# A nanobody against the KH-like domain of Der

The binder covers a stretch of β-strands on the KH-like domain of the GTPase Der from Citrifermentans bemidjiense, along with neighboring loops and a small part of a helix. The strands offer largely nonpolar side chains, and the loops add charged ones. All structures and effects described here are computed, with the interface assessed in predicted models and nothing measured.

Target sequence: KRVTTGELNRVFTQAVDENHAPLSAGRRVKFYFATQVAVKPPSFVVFTNCPEGIHFSYERYIMNRFREAFGFNGTPLKLIFRGRD

Starting nanobody (VHH): EVQLAESGGGLVEPGGSLRLSCAASGRTLGIIRMGWGRQAPGKQRELVATINIGGRKKYVDSVKGRFTISRDNAKNTVYLQMNSLKPEDTAVYYCNAKRITADLRESYSWGQGTQVTVSS

A model of the two together, with the target as the first chain:
Amino acid sequence: KRVTTGELNRVFTQAVDENHAPLSAGRRVKFYFATQVAVKPPSFVVFTNCPEGIHFSYERYIMNRFREAFGFNGTPLKLIFRGRD
Amino acid sequence: EVQLAESGGGLVEPGGSLRLSCAASGRTLGIIRMGWGRQAPGKQRELVATINIGGRKKYVDSVKGRFTISRDNAKNTVYLQMNSLKPEDTAVYYCNAKRITADLRESYSWGQGTQVTVSS
């Protein structure tokens, strides 16, 4: 299943606003945008200032928000965090 | 692969305006940036304006204040509004797209180009 970039970022932004990421090594985690990069399995790249500082529990929170919003329940997802170049 | 189709080029007098359009089709999954480059005769191609999927815009100094890039998310289409055109803006204008894959490899695609000529 393919999700539009607009829908993806609306859901992503709402998820972050409702539950901000924990600080990483005392720094505020900032997210820039997300894009889908594959469909089998659905895979998403999220651009952030702190790609190695995302807690697994927060990653799972975002994945569950995507599952709920886009109908991926029971589907393996990949969420990949990358720094901005 | 990503296909990019430019339109909107033409002949215009100095001080005039043109609006370029670029529609992306084909393998559009993973596009993270679109933009415009230009190549004048005898010169190297230069990027002049870009917009990423978060909406951040960048311009080279020579076009700041005169060119505006924008995006229609619903249509995978990017526009370049070119105002106050100068003879120095004469070039073939090429649409550009940057795409990222699941293994984080980046690729770039260029369109076929549309001619813009500014002459009195």

Numbering runs sequentially along each chain, without an antibody scheme. Every substitution is in the binder, and each design is built on and compared with the running best.

## CDR1 and CDR3 at the target's loops

The first design is p.Leu29Trp + p.Glu106Trp. In CDR1, Leu29 lies against target Arg2, Gln36, Val37 and Ala38; in CDR3, Glu106 forms a salt bridge with target Arg82 but sits near the like-charged Asp85. Carrying both, the binder is predicted to attach about as firmly as before, so the starting design stays.

Trp29 keeps target Arg2 and trades the strand contacts for Val39. Trp106 gives up the salt bridge, rests on target Phe47, Arg82 and Asp85, and hydrogen-bonds to the Asp85 backbone. Gains and losses may cancel.

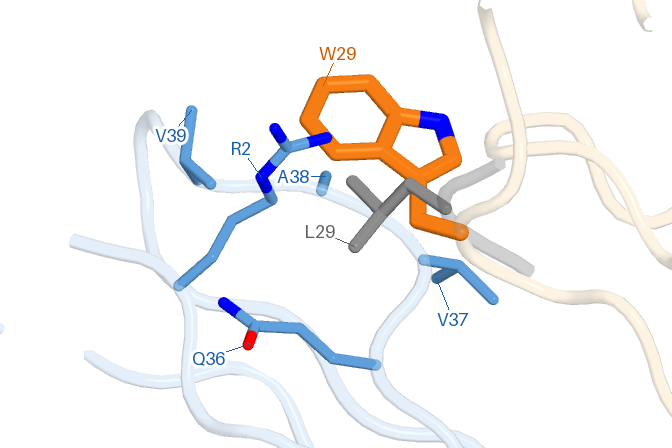
The p.Leu29Trp site with target Arg2 and Gln36 to Val39, showing the old side chain in gray, the new one in orange and target residues in blue. The close-ups each come from a single predicted structure, whose polar contacts are dashed; the description keeps to bonds found in a majority of the models.

Next, p.Leu29Asp + p.Ile100Tyr replaces the same leucine and a CDR3 isoleucine that touches target Arg82. Taken together, they appear to disfavor predicted binding strongly. The model cannot place the binder reliably, so there are no new contacts to read, and this design cannot separate the two effects.

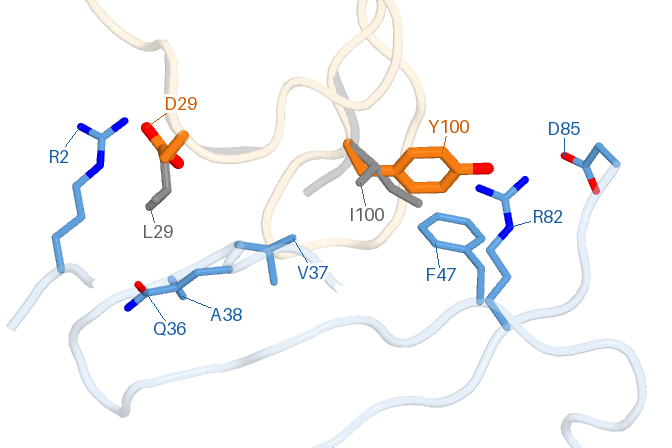
p.Leu29Asp + p.Ile100Tyr laid onto the earlier pose, with target Arg2, Gln36 to Ala38, Phe47, Arg82 and Asp85.

The single substitution p.Leu29Asp again removes the leucine lying across target Arg2 and Gln36 to Ala38. Where it is made, predicted affinity falls steeply, and no trustworthy complex emerges. Aspartate therefore suffices for a loss like the preceding one. Despite the nearby target Arg2, this spot probably needs nonpolar bulk, and a partly buried carboxylate is costly to strip of water.

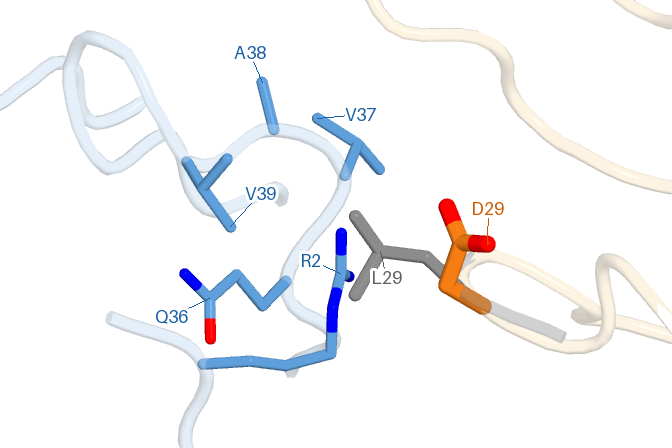
p.Leu29Asp beside target Arg2 and Gln36 to Val39.

## CDR2 around target Phe33

In p.Asn52Asp, the outgoing asparagine only grazes target Phe33. Carrying this substitution, the binder is expected to attach more firmly, and the design becomes the running best. Asp52 settles against Phe33, and binder Arg56 now packs on target Arg84. Aspartate keeps the shape of asparagine while adding a negative charge, which plausibly makes the two arginines easier to hold close together.

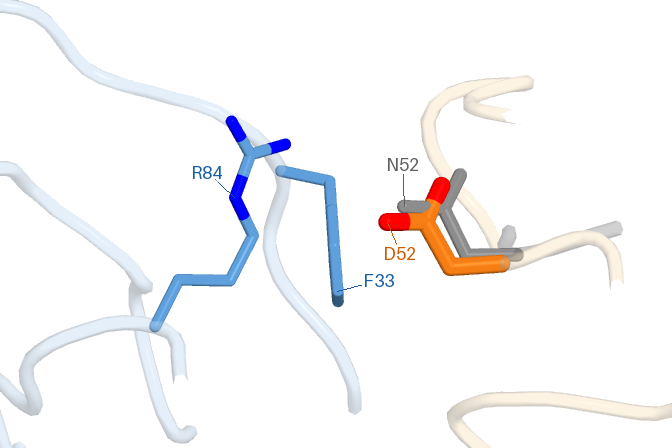
p.Asn52Asp with target Phe33 and Arg84.

The design p.Ile53Leu + p.Ile100Phe changes two isoleucines. In the running best, Ile53 touches target Thr5 and Phe33, and Ile100 touches target Phe47 and Arg82. As a pair, the substitutions appear to disfavor binding in the model.

Leu53 keeps the same partners, while Phe100 exchanges Phe47 for target Val45, and binder Ala102 leaves target Val37. The larger ring may unsettle CDR3, though this design alone cannot establish that.

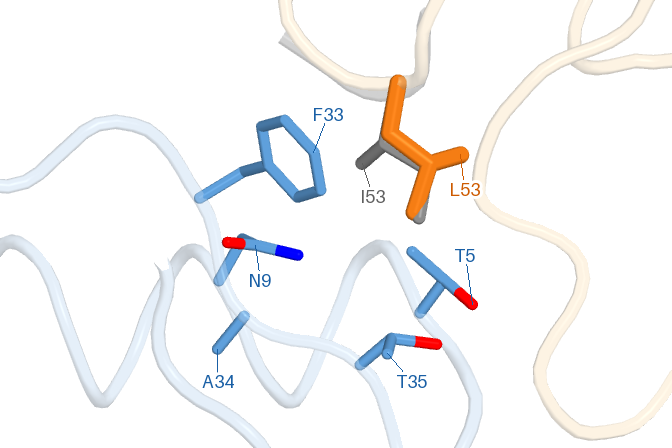
p.Ile53Leu with target Thr5, Asn9 and Phe33 to Thr35.

## The binder's loops along the strands

With p.Leu29Thr + p.Gly30Tyr, the design alters the leucine on target Arg2 and Gln36 to Ala38, plus the glycine whose backbone hydrogen-bonds to that of target Gln36. Where both are made, computed affinity drops sharply, and the binder's position becomes uncertain. Threonine offers less nonpolar surface, and tyrosine could crowd the backbone pairing; either or both may be responsible.

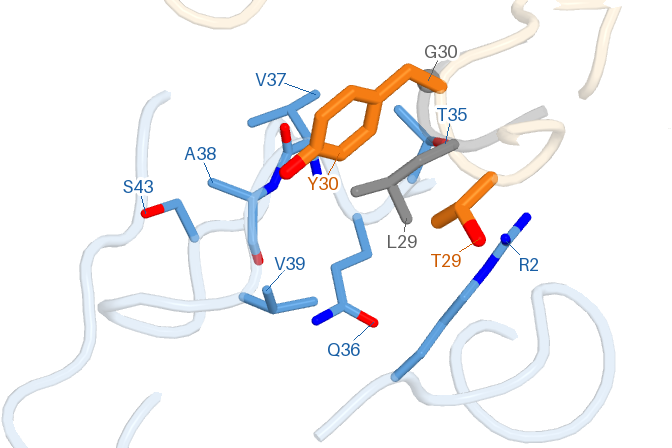
p.Leu29Thr + p.Gly30Tyr laid onto the earlier pose, with target Arg2, Thr35 to Val39 and Ser43.

In CDR3, p.Leu104Tyr replaces a leucine resting on target Val45, Ile80 and Arg82. Carrying it, the binder is predicted to hold about equally firmly, and the running best is unchanged.

Tyr104 packs against target Val37, Phe44, Lys78 and Ile80, hydrogen-bonds to the Phe44 backbone, and uses its own backbone to bond with Arg82. Elsewhere, binder Ile32 loses target Phe33 and Thr35, and binder Ile53 loses target Thr5, which may offset those gains.

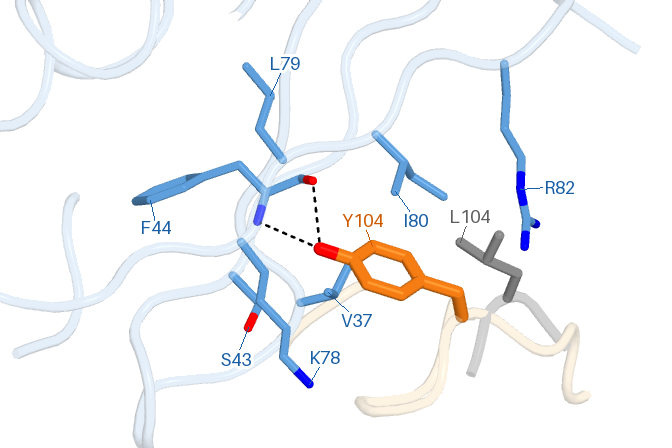
p.Leu104Tyr among target Val37, Phe44, Lys78, Ile80 and Arg82.

The design p.Asp52Leu + p.Ala102Tyr replaces the aspartate on target Phe33 and the alanine on target Val37. Taken together, these appear to disfavor modelled binding heavily, leaving no dependable arrangement to inspect. Loss of the charge and crowding by the tyrosine are both possible causes.

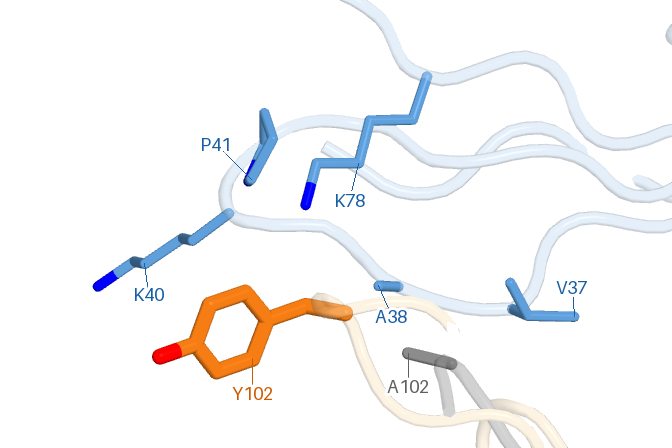
p.Ala102Tyr near target Val37, Ala38, Lys40, Pro41 and Lys78.

Now p.Ile53Leu comes alone, replacing the isoleucine against target Thr5 and Phe33. Where it is made, predicted affinity is roughly preserved, and the substitution is not kept. Leucine, similarly sized and nonpolar, retains both contacts, although binder Ala102 again leaves target Val37. This points to Phe100, alone or in combination, as the source of the earlier loss with p.Ile53Leu + p.Ile100Phe.

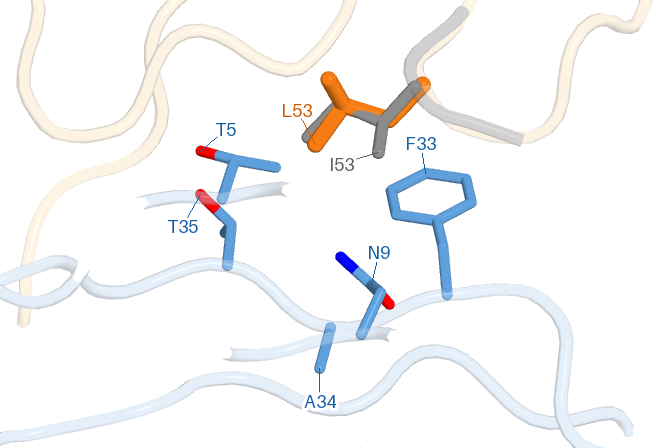
p.Ile53Leu beside target Thr5, Asn9 and Phe33 to Thr35.

Next is p.Leu29Asn + p.Gly54Met, changing the leucine over target Arg2 and Gln36 to Ala38 and a CDR2 glycine that just brushes target Phe33. Carrying the pair, the binder is expected to attach far less firmly, and no convincing binding geometry results. A small polar residue at 29 echoes the aspartate result, but methionine may contribute too.

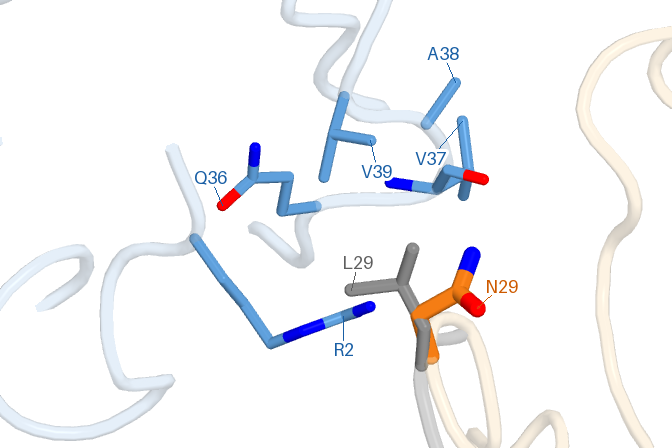
p.Leu29Asn with target Arg2 and Gln36 to Val39.

The design p.Ile53His + p.Ile100Leu replaces the isoleucines on target Thr5 and Phe33 and on target Phe47 and Arg82, respectively. Jointly, they appear to disfavor predicted binding.

His53 keeps its partners, but Leu100 shifts to target Val37 and Val45. Binder Ala102 loses target Val37, and binder Leu104 loses target Arg82. The cost could come from this CDR3 rearrangement or from histidine's greater polarity.

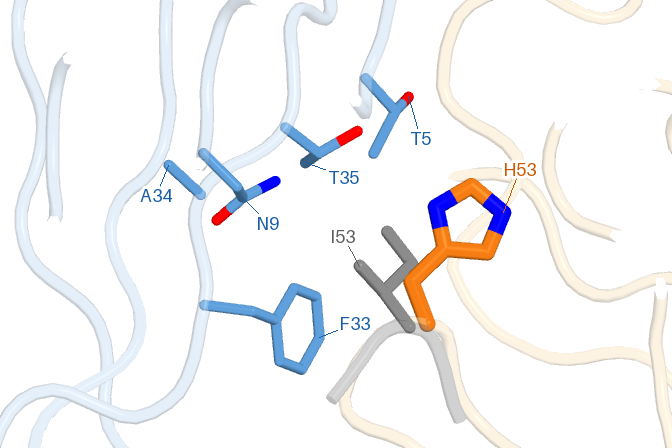
p.Ile53His with target Thr5, Asn9 and Phe33 to Thr35.

## Glycines in CDR2 and CDR1

The substitution p.Gly54Val adds a branched side chain where glycine scarcely reaches target Phe33. Where it is made, computed affinity slips. Val54 does pack on Phe33, and binder Glu106 gains packing on target Arg82, but binder Arg56 no longer rests on target Arg84. Valine restricts the backbone much more than glycine, so it may distort CDR2 at a cost exceeding the added contact.

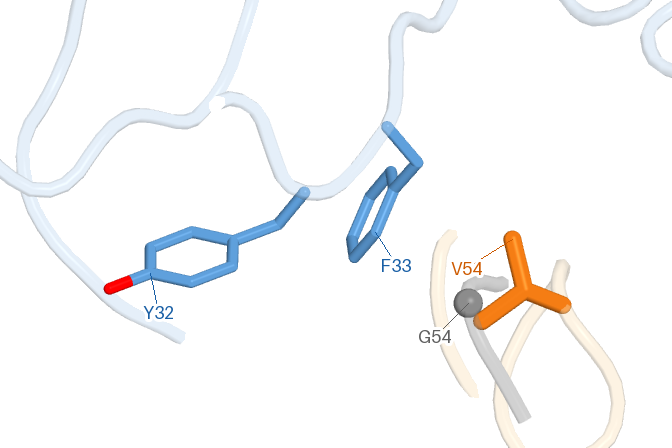
p.Gly54Val next to target Tyr32 and Phe33.

With p.Gly30Met, the design changes only the glycine paired backbone to backbone with target Gln36. Carrying it, the binder is predicted to attach much less firmly, and the model finds no reliable placement. Such a close approach probably leaves little room for a large side chain, which also fits the earlier design containing Tyr30.

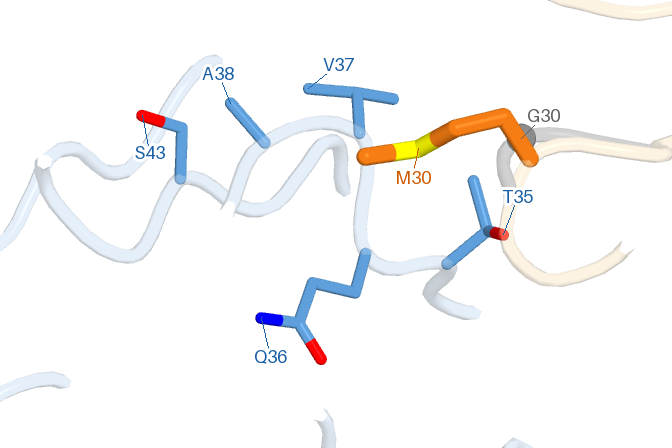
p.Gly30Met laid onto the earlier pose, with target Thr35 to Ala38 and Ser43.

## CDR2 and CDR3 across the sheet

The design p.Ile53Leu + p.Leu104Tyr replaces the isoleucine on target Thr5 and Phe33 and the leucine on target Val45, Ile80 and Arg82. Taken together, they appear to favor binding in the model, and both join Asp52 in the running best.

Leu53 touches target Thr5, Phe33 and Thr35. Tyr104 packs on target Val37, Val45, Lys78 and Ile80, with hydrogen bonds to the Phe44 backbone and, through its own backbone, to Arg82. Binder Lys58 gains a hydrogen bond to the target Asp85 backbone, and binder Ile100 meets target Val37 as Ala102 leaves it.

Each substitution is about neutral alone, so the predicted gain belongs to the combination. Leucine may let CDR2 stay seated while the tyrosine engages the strands.

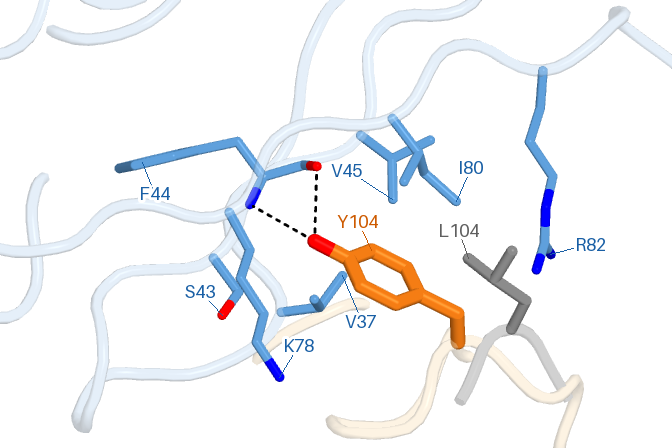
p.Leu104Tyr among target Val37, Phe44, Val45, Lys78, Ile80 and Arg82.

## CDR2 beside target Arg84

In the running best, Asp52 rests on target Phe33 and also forms a salt bridge with target Arg84; p.Asp52Gly removes that side chain. Where it is made, predicted affinity plunges, and the binder has no well-defined position. Glycine supplies neither packing nor charge and may loosen the loop. Since asparagine supports a modelled complex here, lost charge is probably only part of the reason.

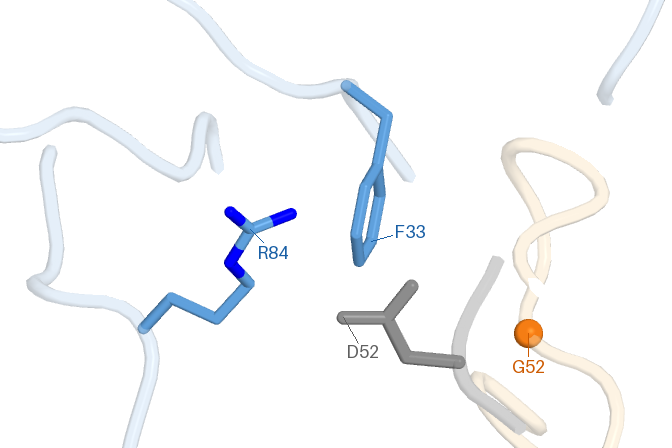
p.Asp52Gly with target Phe33 and Arg84.

The substitution p.Arg56Glu reverses the charge of an arginine that lies against target Arg84 despite both being positive. Carrying it, the binder is expected to attach far less firmly.

Glu56 makes a salt bridge with Arg84, but the packing disappears, as does the hydrogen bond from binder Tyr104 to the target Phe44 backbone. Arginines can stack their flat ends, and another acid near binder Asp52 may be unwelcome, but the contacts do not fully explain so large a loss.

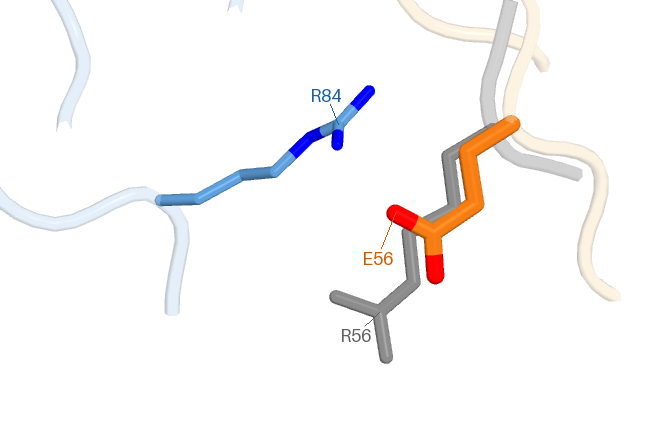
p.Arg56Glu beside target Arg84.

In p.Gly55Asn, the outgoing glycine only skims target Arg84. Taken on its own, the substitution appears to be about neutral for predicted binding, and it is not carried forward. Asn55 makes no lasting contact with the target and probably faces solvent.

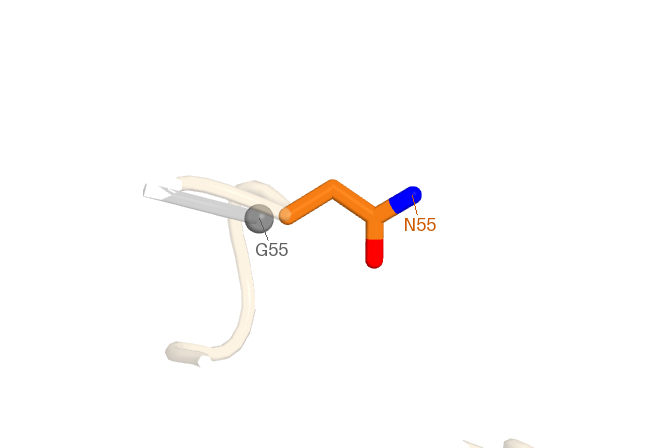
The p.Gly55Asn site, with no target residue close enough to be drawn.

## The whole interface

The best design overall is p.Asn52Asp + p.Ile53Leu + p.Leu104Tyr. It is predicted to bind far better than the starting nanobody, with moderate confidence in the modelled interface.

Final sequence: EVQLAESGGGLVEPGGSLRLSCAASGRTLGIIRMGWGRQAPGKQRELVATIDLGGRKKYVDSVKGRFTISRDNAKNTVYLQMNSLKPEDTAVYYCNAKRITADYRESYSWGQGTQVTVSS

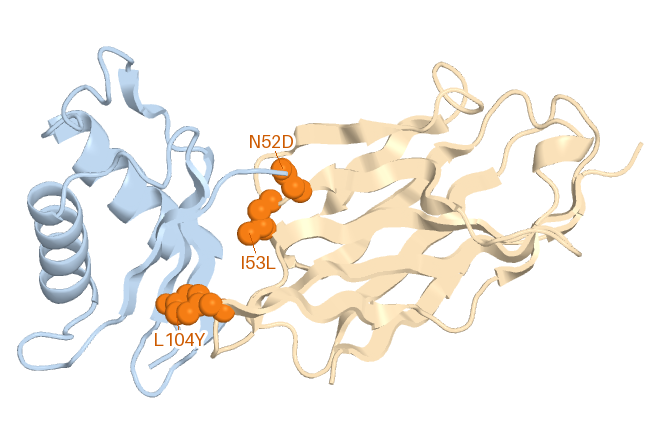
The final complex, with the target in pale blue, the binder in pale orange and side chains that differ from the start as orange spheres.

In CDR1, the predictions favor a sizeable nonpolar residue at 29, beside target Arg2, and glycine at 30, pairing with the target Gln36 backbone. Binder Thr28 and Ile32 also contact the target but remain untested.

In CDR2, they favor aspartate at 52 by target Phe33 and Arg84, glycine at 54, and arginine at 56 against Arg84. Leucine at 53, over target Thr5 and Phe33, helps in partnership with CDR3 Tyr104, whose ring and hydrogen bonds suit the strands around target Val37, Phe44 and Ile80. Isoleucine remains the best-supported choice at 100, although its replacements appear only in pairs.

The predictions argue against small polar residues at 29, large side chains at 30, removing the side chain at 52, valine at 54 and glutamate at 56. On this surface, an added contact or salt bridge seems to help only when the binder's loops keep their fit.